# Fitting a minibinder to a DUF2513 surface

An oily side chain gains from leaving water, while a polar one pays for burial unless it finds a partner. A site that mixes the two asks a binder to cover the first kind without stranding the second. That is the problem on this DUF2513 domain-containing protein from Bacillota, where aromatic and aliphatic groups lie among acids and amides.

Target sequence: MIDVFNTEFELLLRILLILNSSGIKKVSSDRIAAIDFITVYGKDFGVSDHNLHGDNDFRFSEFTCRRDLITKAIKTLVIDGLVKVTCLKTGFFYSISDTGRKYCSKFNNTYADAYSAIVENTLTYIDKTSDRYLANQINSYSIIALQG

Starting binder, a helical design of 93 residues: GLAALSPEEAREGRELALRFAAIIRLGKNEPRASVRRKLDRLSPAEQRRIERYVFANAEFALDQFEILVAFRRGDLERAARVAERLERLILAQ

In silico complex, binder last:
């Protein structure tokens, strides 16, 4: 255990930034997780010139708990009214609320600016990529990180 | 603010957030391991109270986030500078 504080807190802010950059688009939780992962390791995926959490191995990430942590963070944001949930035939999809956009408009932090800029590149990178393909890419990437 | 804090929750969260910032500021003169040991004395419940308090104000939340990232990367000077800013913002309320 390296971190003093709960990683869920950091995910709350990053998920808000992802959905704020996604505009009115409704996004599944799996796709949110993929966007966050690709953005954080943007150099490895060619969407940034550096990795936001360093150039070290990916074992620092909590791979087994990551999707559970993202699901918990999304639920917190929905309960707090910052994120809207839409139930479609294919599952639950999420988008930023007006309150969430207002919250994000107060962001003037170096990390938030860097993360959001890379999210824009990530959204372009995955624009024509299915959720299934992204999940497979993340799984393959995570296996390689564990081997290192 | 997303969720309203009771006056008691806000008072407790404020005092804990100021204590957290003071511990981080020690990084100007103490090694990371020493600061880390003092941070580890905050209970999980105290950590959650700090997080709830700072998350109620987006400017506080961003400073808290930057402090944690900088500290985790070993940039103690940056963490301390942001902690000073967070402290000033909290005290200005």
């Amino acid at each position: 255990m390296i971190d003093v504080f709960n990683t869920e807190f950091e995910l709350l802010l990053r998920i808000l930034l992802i959905l704020n950059s996604s505009g009115i688009k409704k996004v599944s939780s799996d796709r949110i997780a993929a966007i966050d992962f690709i953005t954080v390791y943007g150099k490895d995926f060619g969407v940034s010139d550096h990795n936001l959490h360093g150039d070290n191995d990916f074992r620092f990430s909590e791979f087994t708990c990551r999707r559970d942590l993202i699901t918990k963070a999304i639920k917190t944001l929905v309960i707090d009214g910052l994120v809207k949930v839409t139930c479609l035939k294919t599952g639950f999809f999420y988008s930023i609320s007006d309150t969430g956009r207002k919250y994000c408009s107060k962001f003037n932090n170096t990390y938030a600016d860097a993360y959001s800029a890379i999210v824009e590149n990530t959204l372009t990178y995955i624009d024509k990529t299915s959720d299934r393909y992204l999940a497979n890419q993340i799984n393959s990437y995570s296996i390689i990180a564990l081997q290192g | 603010g997303l969720a309203a804090l009771s006056p008691e929750e806000a008072r407790e969260g404020r005092e804990l957030a100021l204590r957290f910032a003071a511990i981080i500021r020690l990084g100007k003169n103490e090694p990371r391991a020493s600061v880390r040991r003092k941070l580890d004395r905050l209970s999980p419940a105290e950590q959650r109270r700090i997080e709830r308090y700072v998350f109620a104000n987006a400017e506080f939340a961003l400073d808290q986030f930057e402090i944690l990232v900088a500290f985790r990367r070993g940039d103690l000077e940056r963490a301390a500078r942001v902690a000073e800013r967070l402290e000033r913002l909290i005290l200005a309320q």

All structures and changes in binding here are computed predictions, unconfirmed by measurement.

At the start, the binder's third and fourth helices supply most of the interface. Its Phe55 sits among the target's Phe9, Leu12, Leu13, Leu82 and Tyr103, and its Phe65 lies against target Glu10, Leu13 and Tyr111. Each mutant is made from the running best and compared with it. Replacements always refer to the binder and come in groups, so their individual effects are inferences.

## E66K + R78Q

With E66K + R78Q, predicted binding is weaker. Binder Glu66, in helix 4, hydrogen-bonds to target Asn109, while Arg78 in helix 5 only grazes target Thr110. The mutant cannot be placed reliably on the target. Reversing the charge at 66, which removes a hydrogen-bond acceptor, is the likelier cause.

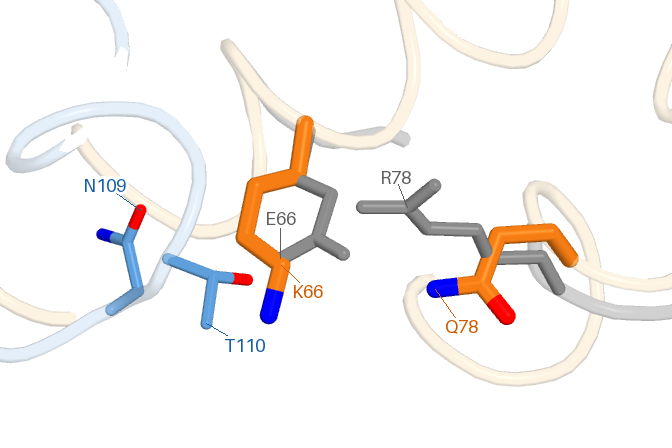
E66K + R78Q near target Asn109 and Thr110, with old side chains gray, new ones orange and target residues blue. These views use one predicted model apiece and draw its polar contacts as dashes; the discussion ignores those that don't recur across predictions.

## L2V + L39E

L2V + L39E ranks about level with the start. In the binder's N-terminal loop, Leu2 rests on target Asp80 and Leu82. The shorter valine keeps Leu82, reaches target Tyr103 and forms a backbone hydrogen bond with Asp80. Binder position 39, in helix 2, has no lasting contact either way.

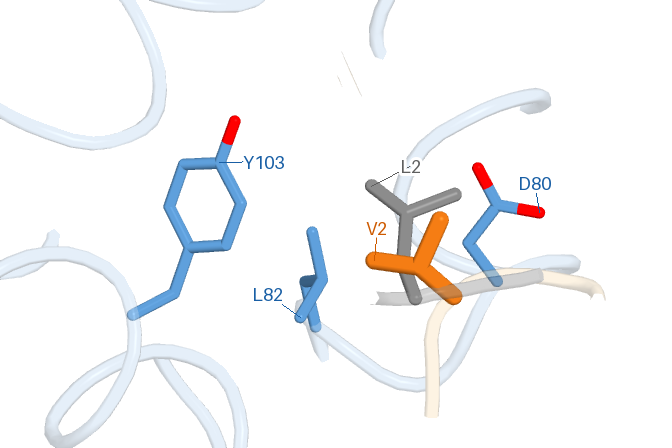
L2V beside target Asp80, Leu82 and Tyr103.

## L2F + A58V

The pair L2F + A58V ranks worse. Phenylalanine at binder position 2 loses target Leu82 and only brushes Asp80. At the start of helix 4, valine keeps alanine's contacts with target Tyr103 and Lys106 but loses Phe107. The binder's Glu66 also lets go of target Asn109. Extra bulk seems to spoil the fit at one or both places.

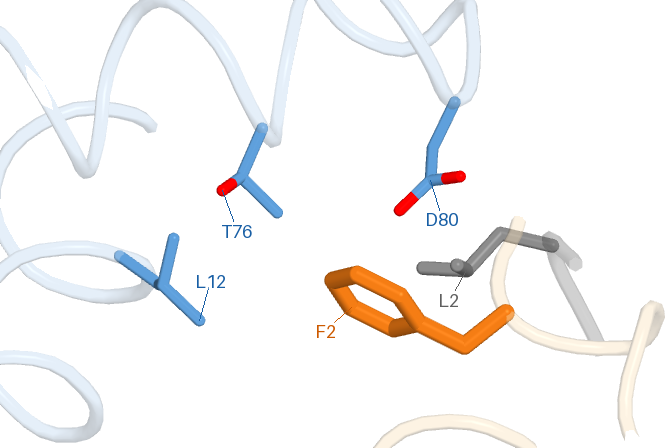
L2F with target Leu12, Thr76 and Asp80, the old binder laid onto the new pose.

## F65D + L68K

Predicted binding is far weaker for F65D + L68K. Two hydrophobic residues of helix 4 become charged: binder Phe65, and Leu68, which covers target Phe5. No dependable pose emerges. Charges are costly to bury against nonpolar groups, and the new aspartate would probably also be repelled by target Glu10.

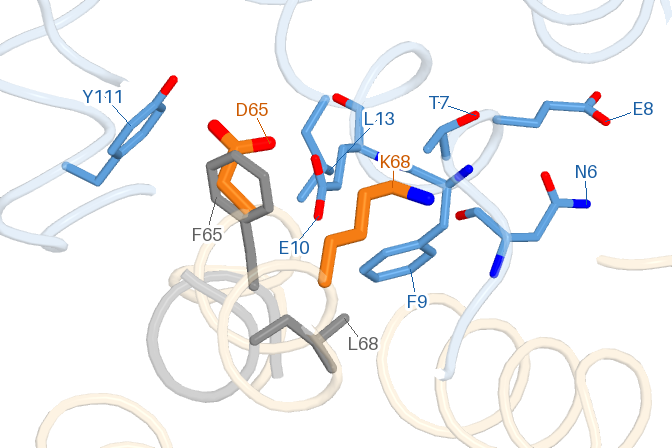
F65D + L68K laid onto the earlier design's pose, near target Phe9, Glu10, Leu13 and Tyr111.

## D40S + E59I

D40S + E59I leaves the ranking essentially unchanged. Binder Asp40 in helix 2 makes no consistent contact, and Glu59 in helix 4 just skims target Lys106. Neither new side chain engages the target. The hydrogen bond from binder Arg73 to the backbone of target Leu52 disappears without evident cost.

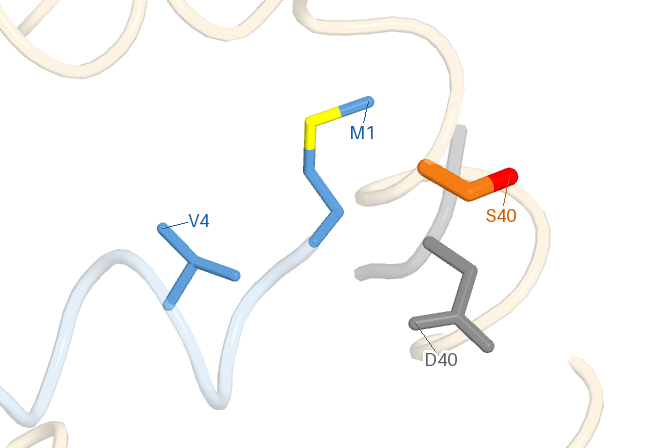
D40S with target Met1 and Val4.

## F20L + L39F + N57M + D63N

F20L + L39F + N57M + D63N ranks far worse. Binder positions 20 and 39, in helices 1 and 2, lie off the interface. Its loop residue Asn57 and helix 4 residue Asp63 only graze target Tyr103 and Asn109, respectively. Such light contacts do not explain why the mutant has no reliable pose; disturbed packing within the binder is one possibility.

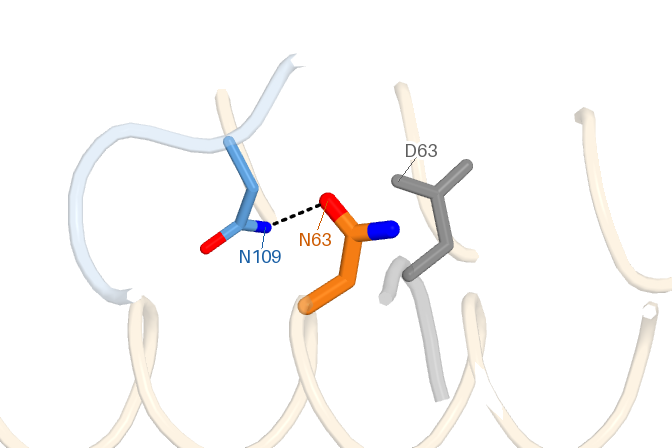
D63N near target Asn109.

## A58P + R73A

A58P + R73A gives far stronger predicted binding and becomes the running best. Binder Pro58 touches the same target residues as alanine: Tyr103, Lys106 and Phe107. Proline suits the start of a helix, where its missing amide hydrogen costs little and its ring can stiffen the backbone. Ala73, further along helix 4, gives up the bond to target Leu52.

Elsewhere, binder Phe55 gains target Leu16, Leu62 gains target Leu13, and Arg85 hydrogen-bonds to the backbone of target Asn108. The binder appears better seated, though neither replacement can claim sole credit.

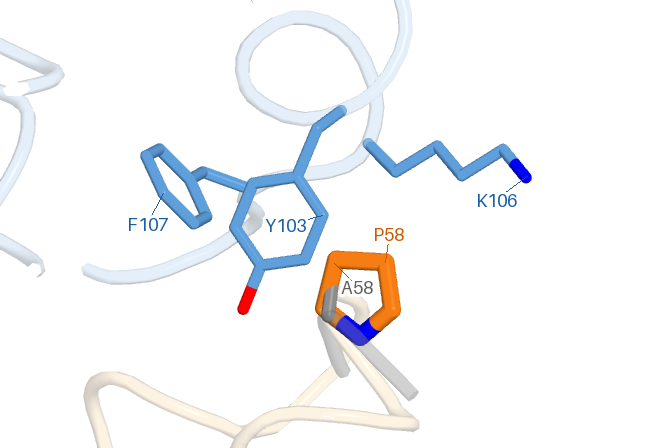
A58P against target Tyr103, Lys106 and Phe107.

## L2I + F55Y

L2I + F55Y ranks better and is carried forward. Binder Tyr55, in helix 3, loses target Leu13 and Leu16 but keeps Phe9, Leu12, Leu82 and the backbone hydrogen bond to Tyr103. It adds a hydrogen bond to target Asp80, as suits a hydroxyl-bearing ring where an oily patch meets an acid. Binder Ile2 regains target Leu82, a contact lost in the previous mutant, and Gly1 takes over the backbone bond to Asp80.

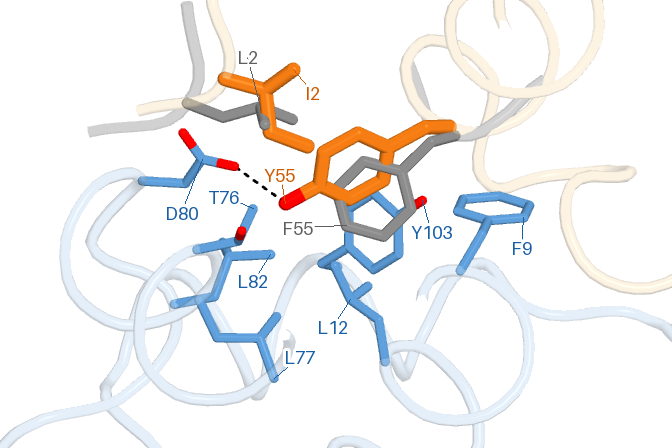
L2I + F55Y among target Phe9, Leu12, Asp80, Leu82 and Tyr103.

## V54P + E66D

For V54P + E66D, predicted binding is much weaker. Binder Val54 leans on target Phe9, which proline scarcely reaches, and a proline late in helix 3 may distort that helix. Binder Asp66 keeps the charge and the contact with target Tyr111 but, one carbon shorter than glutamate, loses the bond to Asn109.

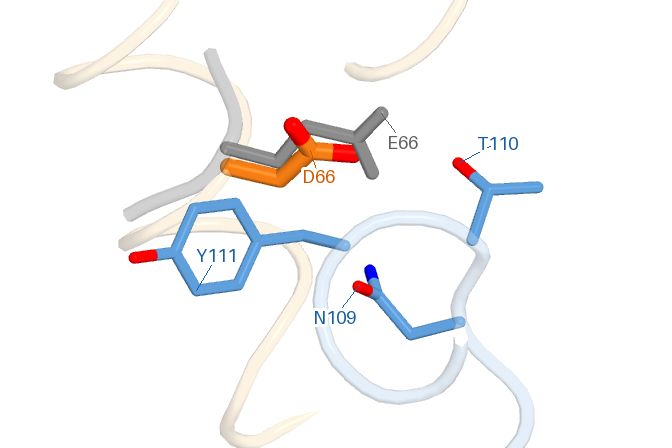
E66D beside target Asn109, Thr110 and Tyr111.

## I2M + R36K + E51D + L68M

I2M + R36K + E51D + L68M ranks worse. Binder Met2 loses target Leu82 and takes the backbone bond to Asp80 from Gly1. Lys36 in helix 2 drops arginine's faint contacts, while Asp51 in helix 3 stays on target Phe9. Binder Met68 actually gains packing on target Val4 and Phe5. These mixed changes point to no clear cause.

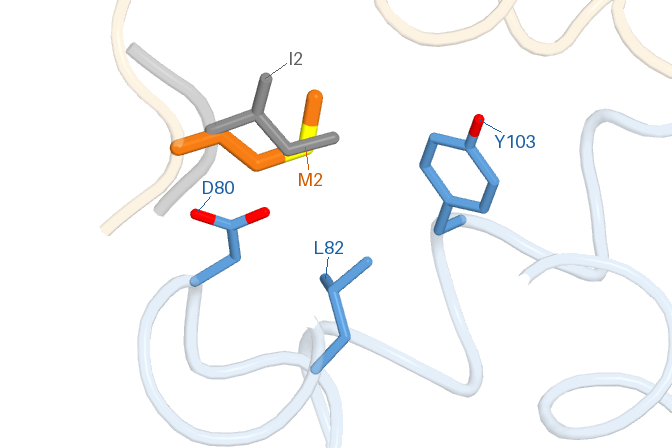
I2M near target Asp80, Leu82 and Tyr103.

## I2V + R36G

Predicted binding hardly moves with I2V + R36G. Binder Val2 retains only target Tyr103, and Gly36 gives up a glancing touch on the target's Met1 and Ile2. Apparently neither the full packing at position 2 nor the arginine is essential.

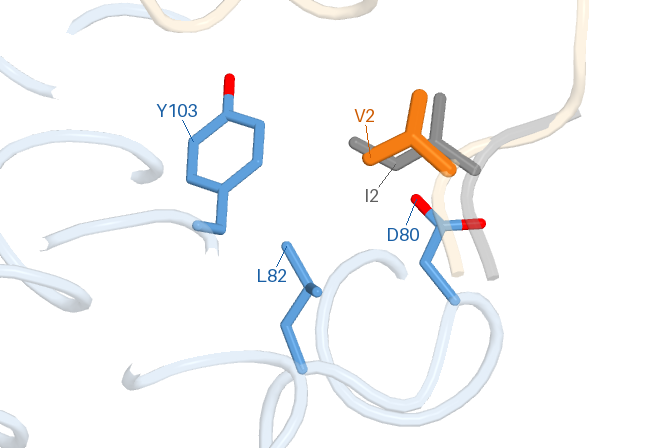
I2V with target Asp80, Leu82 and Tyr103.

## Y55F + L62F

Y55F + L62F ranks about the same, so the running best stays. Binder Phe55 loses the hydrogen bond to target Asp80 and recovers Leu13 and Leu16. In helix 4, Phe62 keeps leucine's contacts and adds target Leu17 and Tyr111. Added packing may offset the lost bond, or both changes may matter little.

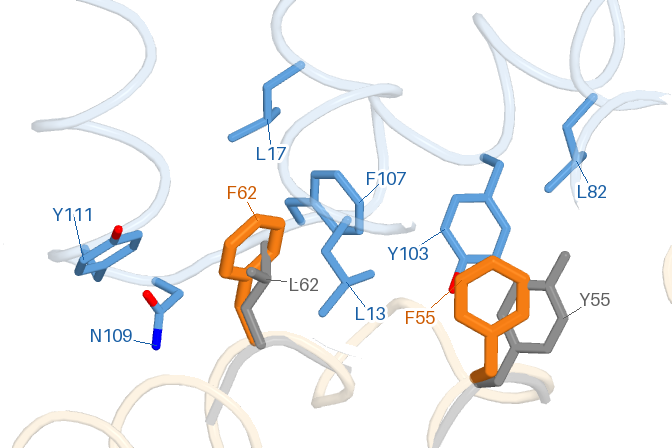
Y55F + L62F among target Leu13, Leu17, Leu82, Tyr103, Phe107 and Tyr111.

## E66I + R72K

E66I + R72K ranks much worse. Binder Ile66 lies against target Asn109 and Tyr111, but its side chain cannot hydrogen-bond, and binder Asp63 loses its own bond to Asn109 too. Lys72, also in helix 4, forfeits arginine's light contacts with target Asp3 and Phe5. Leaving the Asn109 amide without these partners is a plausible cost.

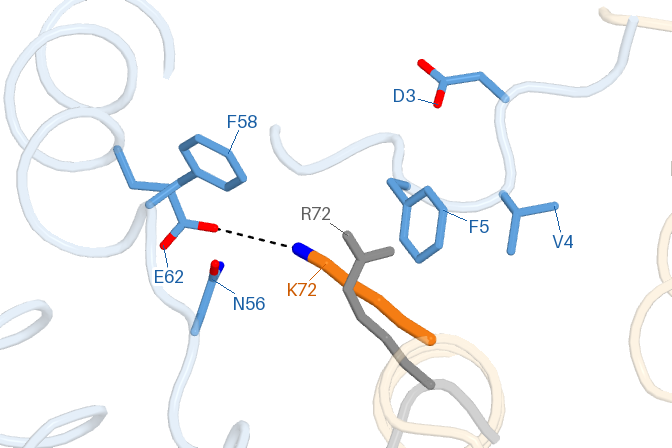
R72K near target Asp3, Val4 and Phe5.

## G1H + E51V + Y55W + E59D

Predicted binding is far weaker with G1H + E51V + Y55W + E59D. Binder His1 lacks glycine's backbone bond to target Asp80. Trp55 still hydrogen-bonds to that acid but loses the backbone bond to target Tyr103. Binder Val51 adds target Phe5, and Asp59 remains marginal. Meanwhile, binder Leu62 comes away from target Leu13, Asn109 and Ala112, suggesting that the larger ring may displace helix 4.

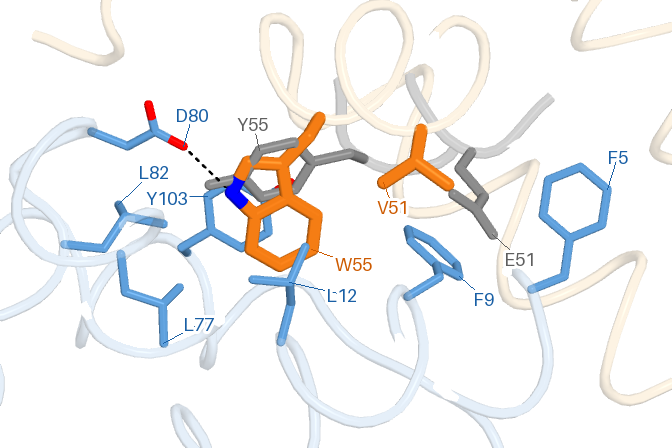
Y55W + E51V with target Phe5, Phe9, Leu12, Asp80 and Tyr103.

## F20Y + D40N + L42Q + E51A

F20Y + D40N + L42Q + E51A ranks worse. Binder positions 20 and 42, the latter in a loop, stay clear of the target. Asn40 loses aspartate's contact with target Met1, while Ala51 still meets target Phe9. The more telling losses may be indirect: binder Val54 leaves Phe9, and binder Leu62 and Glu66 both release target Asn109.

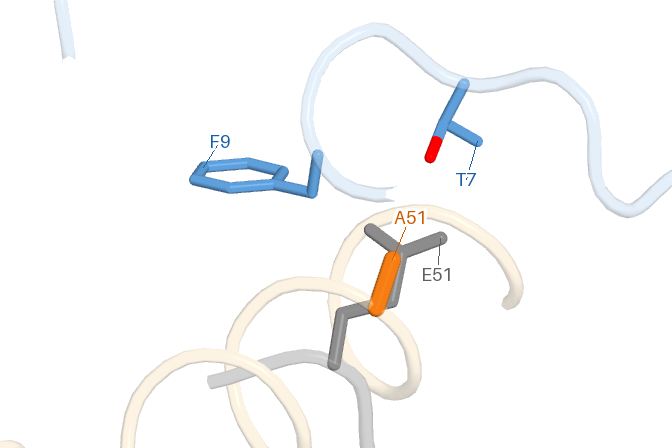
E51A near target Thr7 and Phe9.

## Q47I + P58Y

With Q47I + P58Y, predicted binding is much weaker. Binder Ile47, in helix 3, settles on target Met1, which glutamine only skims. Tyr58 meets target Tyr103 and Lys106, as proline does. The contacts do not account for the drop, although a bulky, less constrained residue could unsettle the start of helix 4.

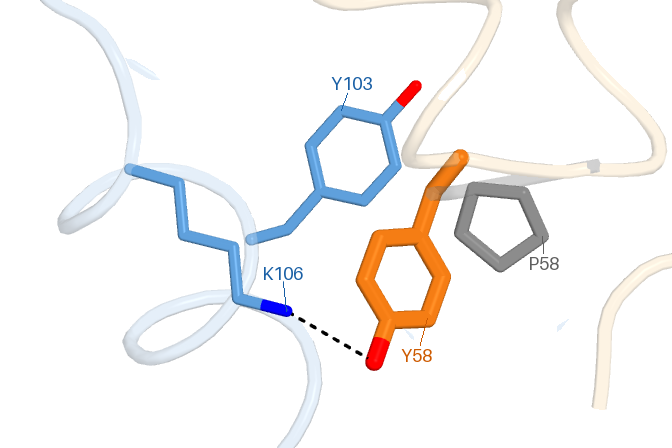
P58Y against target Tyr103 and Lys106, the old binder laid onto the new pose.

## E51K + D63E

The mutant E51K + D63E ranks worse. Binder Lys51 keeps target Phe9 and adds Phe5. Glu63, longer than aspartate, no longer hydrogen-bonds to target Asn109, and binder Leu62 and Glu66 lose that residue as well. The polar geometry here seems sensitive to a single extra carbon.

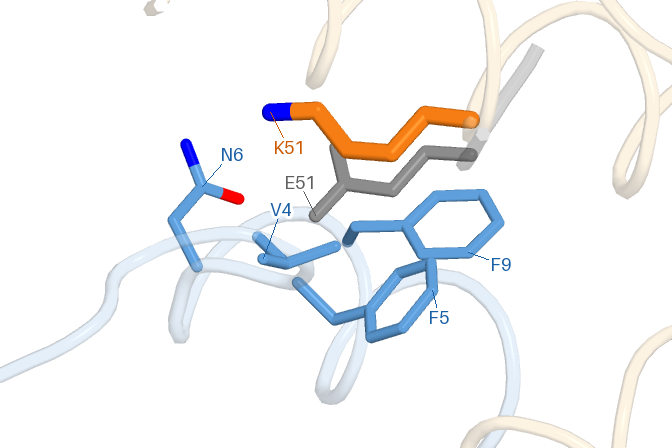
E51K with target Val4, Phe5, Asn6 and Phe9.

## E51R + L62G + Q64Y + F65L

E51R + L62G + Q64Y + F65L has stronger predicted binding and becomes the running best. Binder Arg51 spans target Asn6 and Phe9, and Tyr64 in helix 4 packs against Phe9, where glutamine had no lasting contact. Binder Gly62 surrenders leucine's packing but makes a backbone hydrogen bond to target Asn109. Leu65 keeps target Glu10 and Tyr111 while trading Arg14 for Leu13.

Binder Ala61 also gains target Phe107, and Leu68 gains target Glu10. Smaller side chains at 62 and 65 may let helix 4 settle closer, but the four effects cannot be separated.

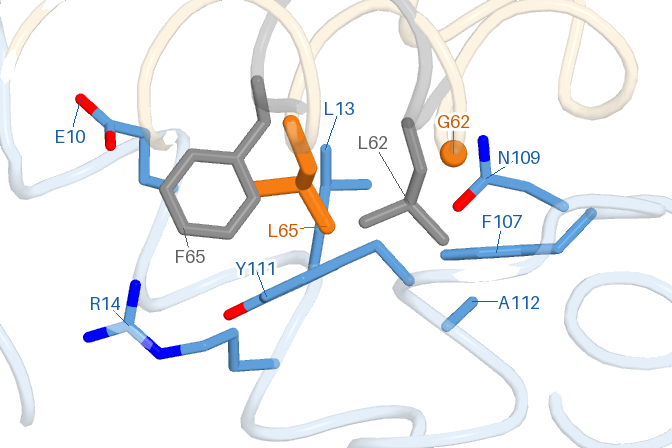
F65L + L62G with target Glu10, Leu13, Phe107, Asn109 and Tyr111.

## What this target wants from a binder

The best design overall carries L2I + E51R + F55Y + A58P + L62G + Q64Y + F65L + R73A. It ranks far better than the start, with a confidently predicted interface.

Final binder: GIAALSPEEAREGRELALRFAAIIRLGKNEPRASVRRKLDRLSPAEQRRIRRYVYANPEFAGDYLEILVAFRAGDLERAARVAERLERLILAQ

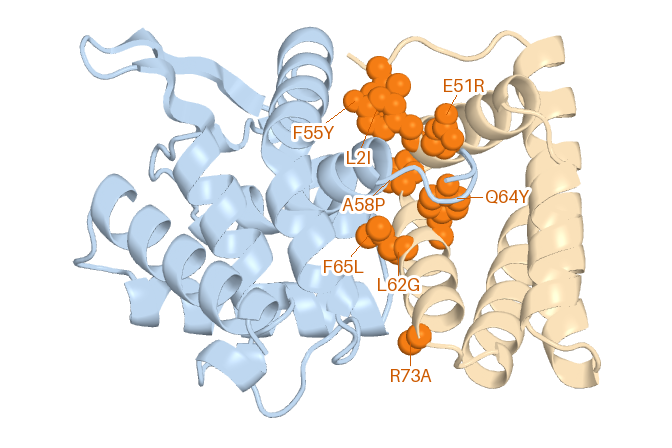
The final complex, with the target pale blue, the binder pale orange and side chains that differ from the start as orange spheres.

The predictions favor nonpolar cover for the target's Phe5, Phe9, Leu13 and Tyr111, supplied chiefly by binder Val54, Tyr64, Leu65, Leu68 and Val69. They favor tyrosine or phenylalanine at binder position 55, with its backbone bonded to target Tyr103, and compact proline at 58. A modest aliphatic residue suits position 2, beside a Gly1 whose backbone meets target Asp80.

On the polar side, they favor binder Asp63 and Glu66 as partners for target Asn109, and Arg72, which finishes in a salt bridge with target Glu10. Position 62 accommodates anything from glycine to phenylalanine among the residues tried. Arginine is the only replacement at 51 that appears in an improved mutant.

Bearing in mind that no replacement was tested alone, the predictions argue against charges at binder positions 65 and 68, proline at 54, tryptophan at 55, bulky residues at 58, and changes to the length or charge of the acids that hold target Asn109.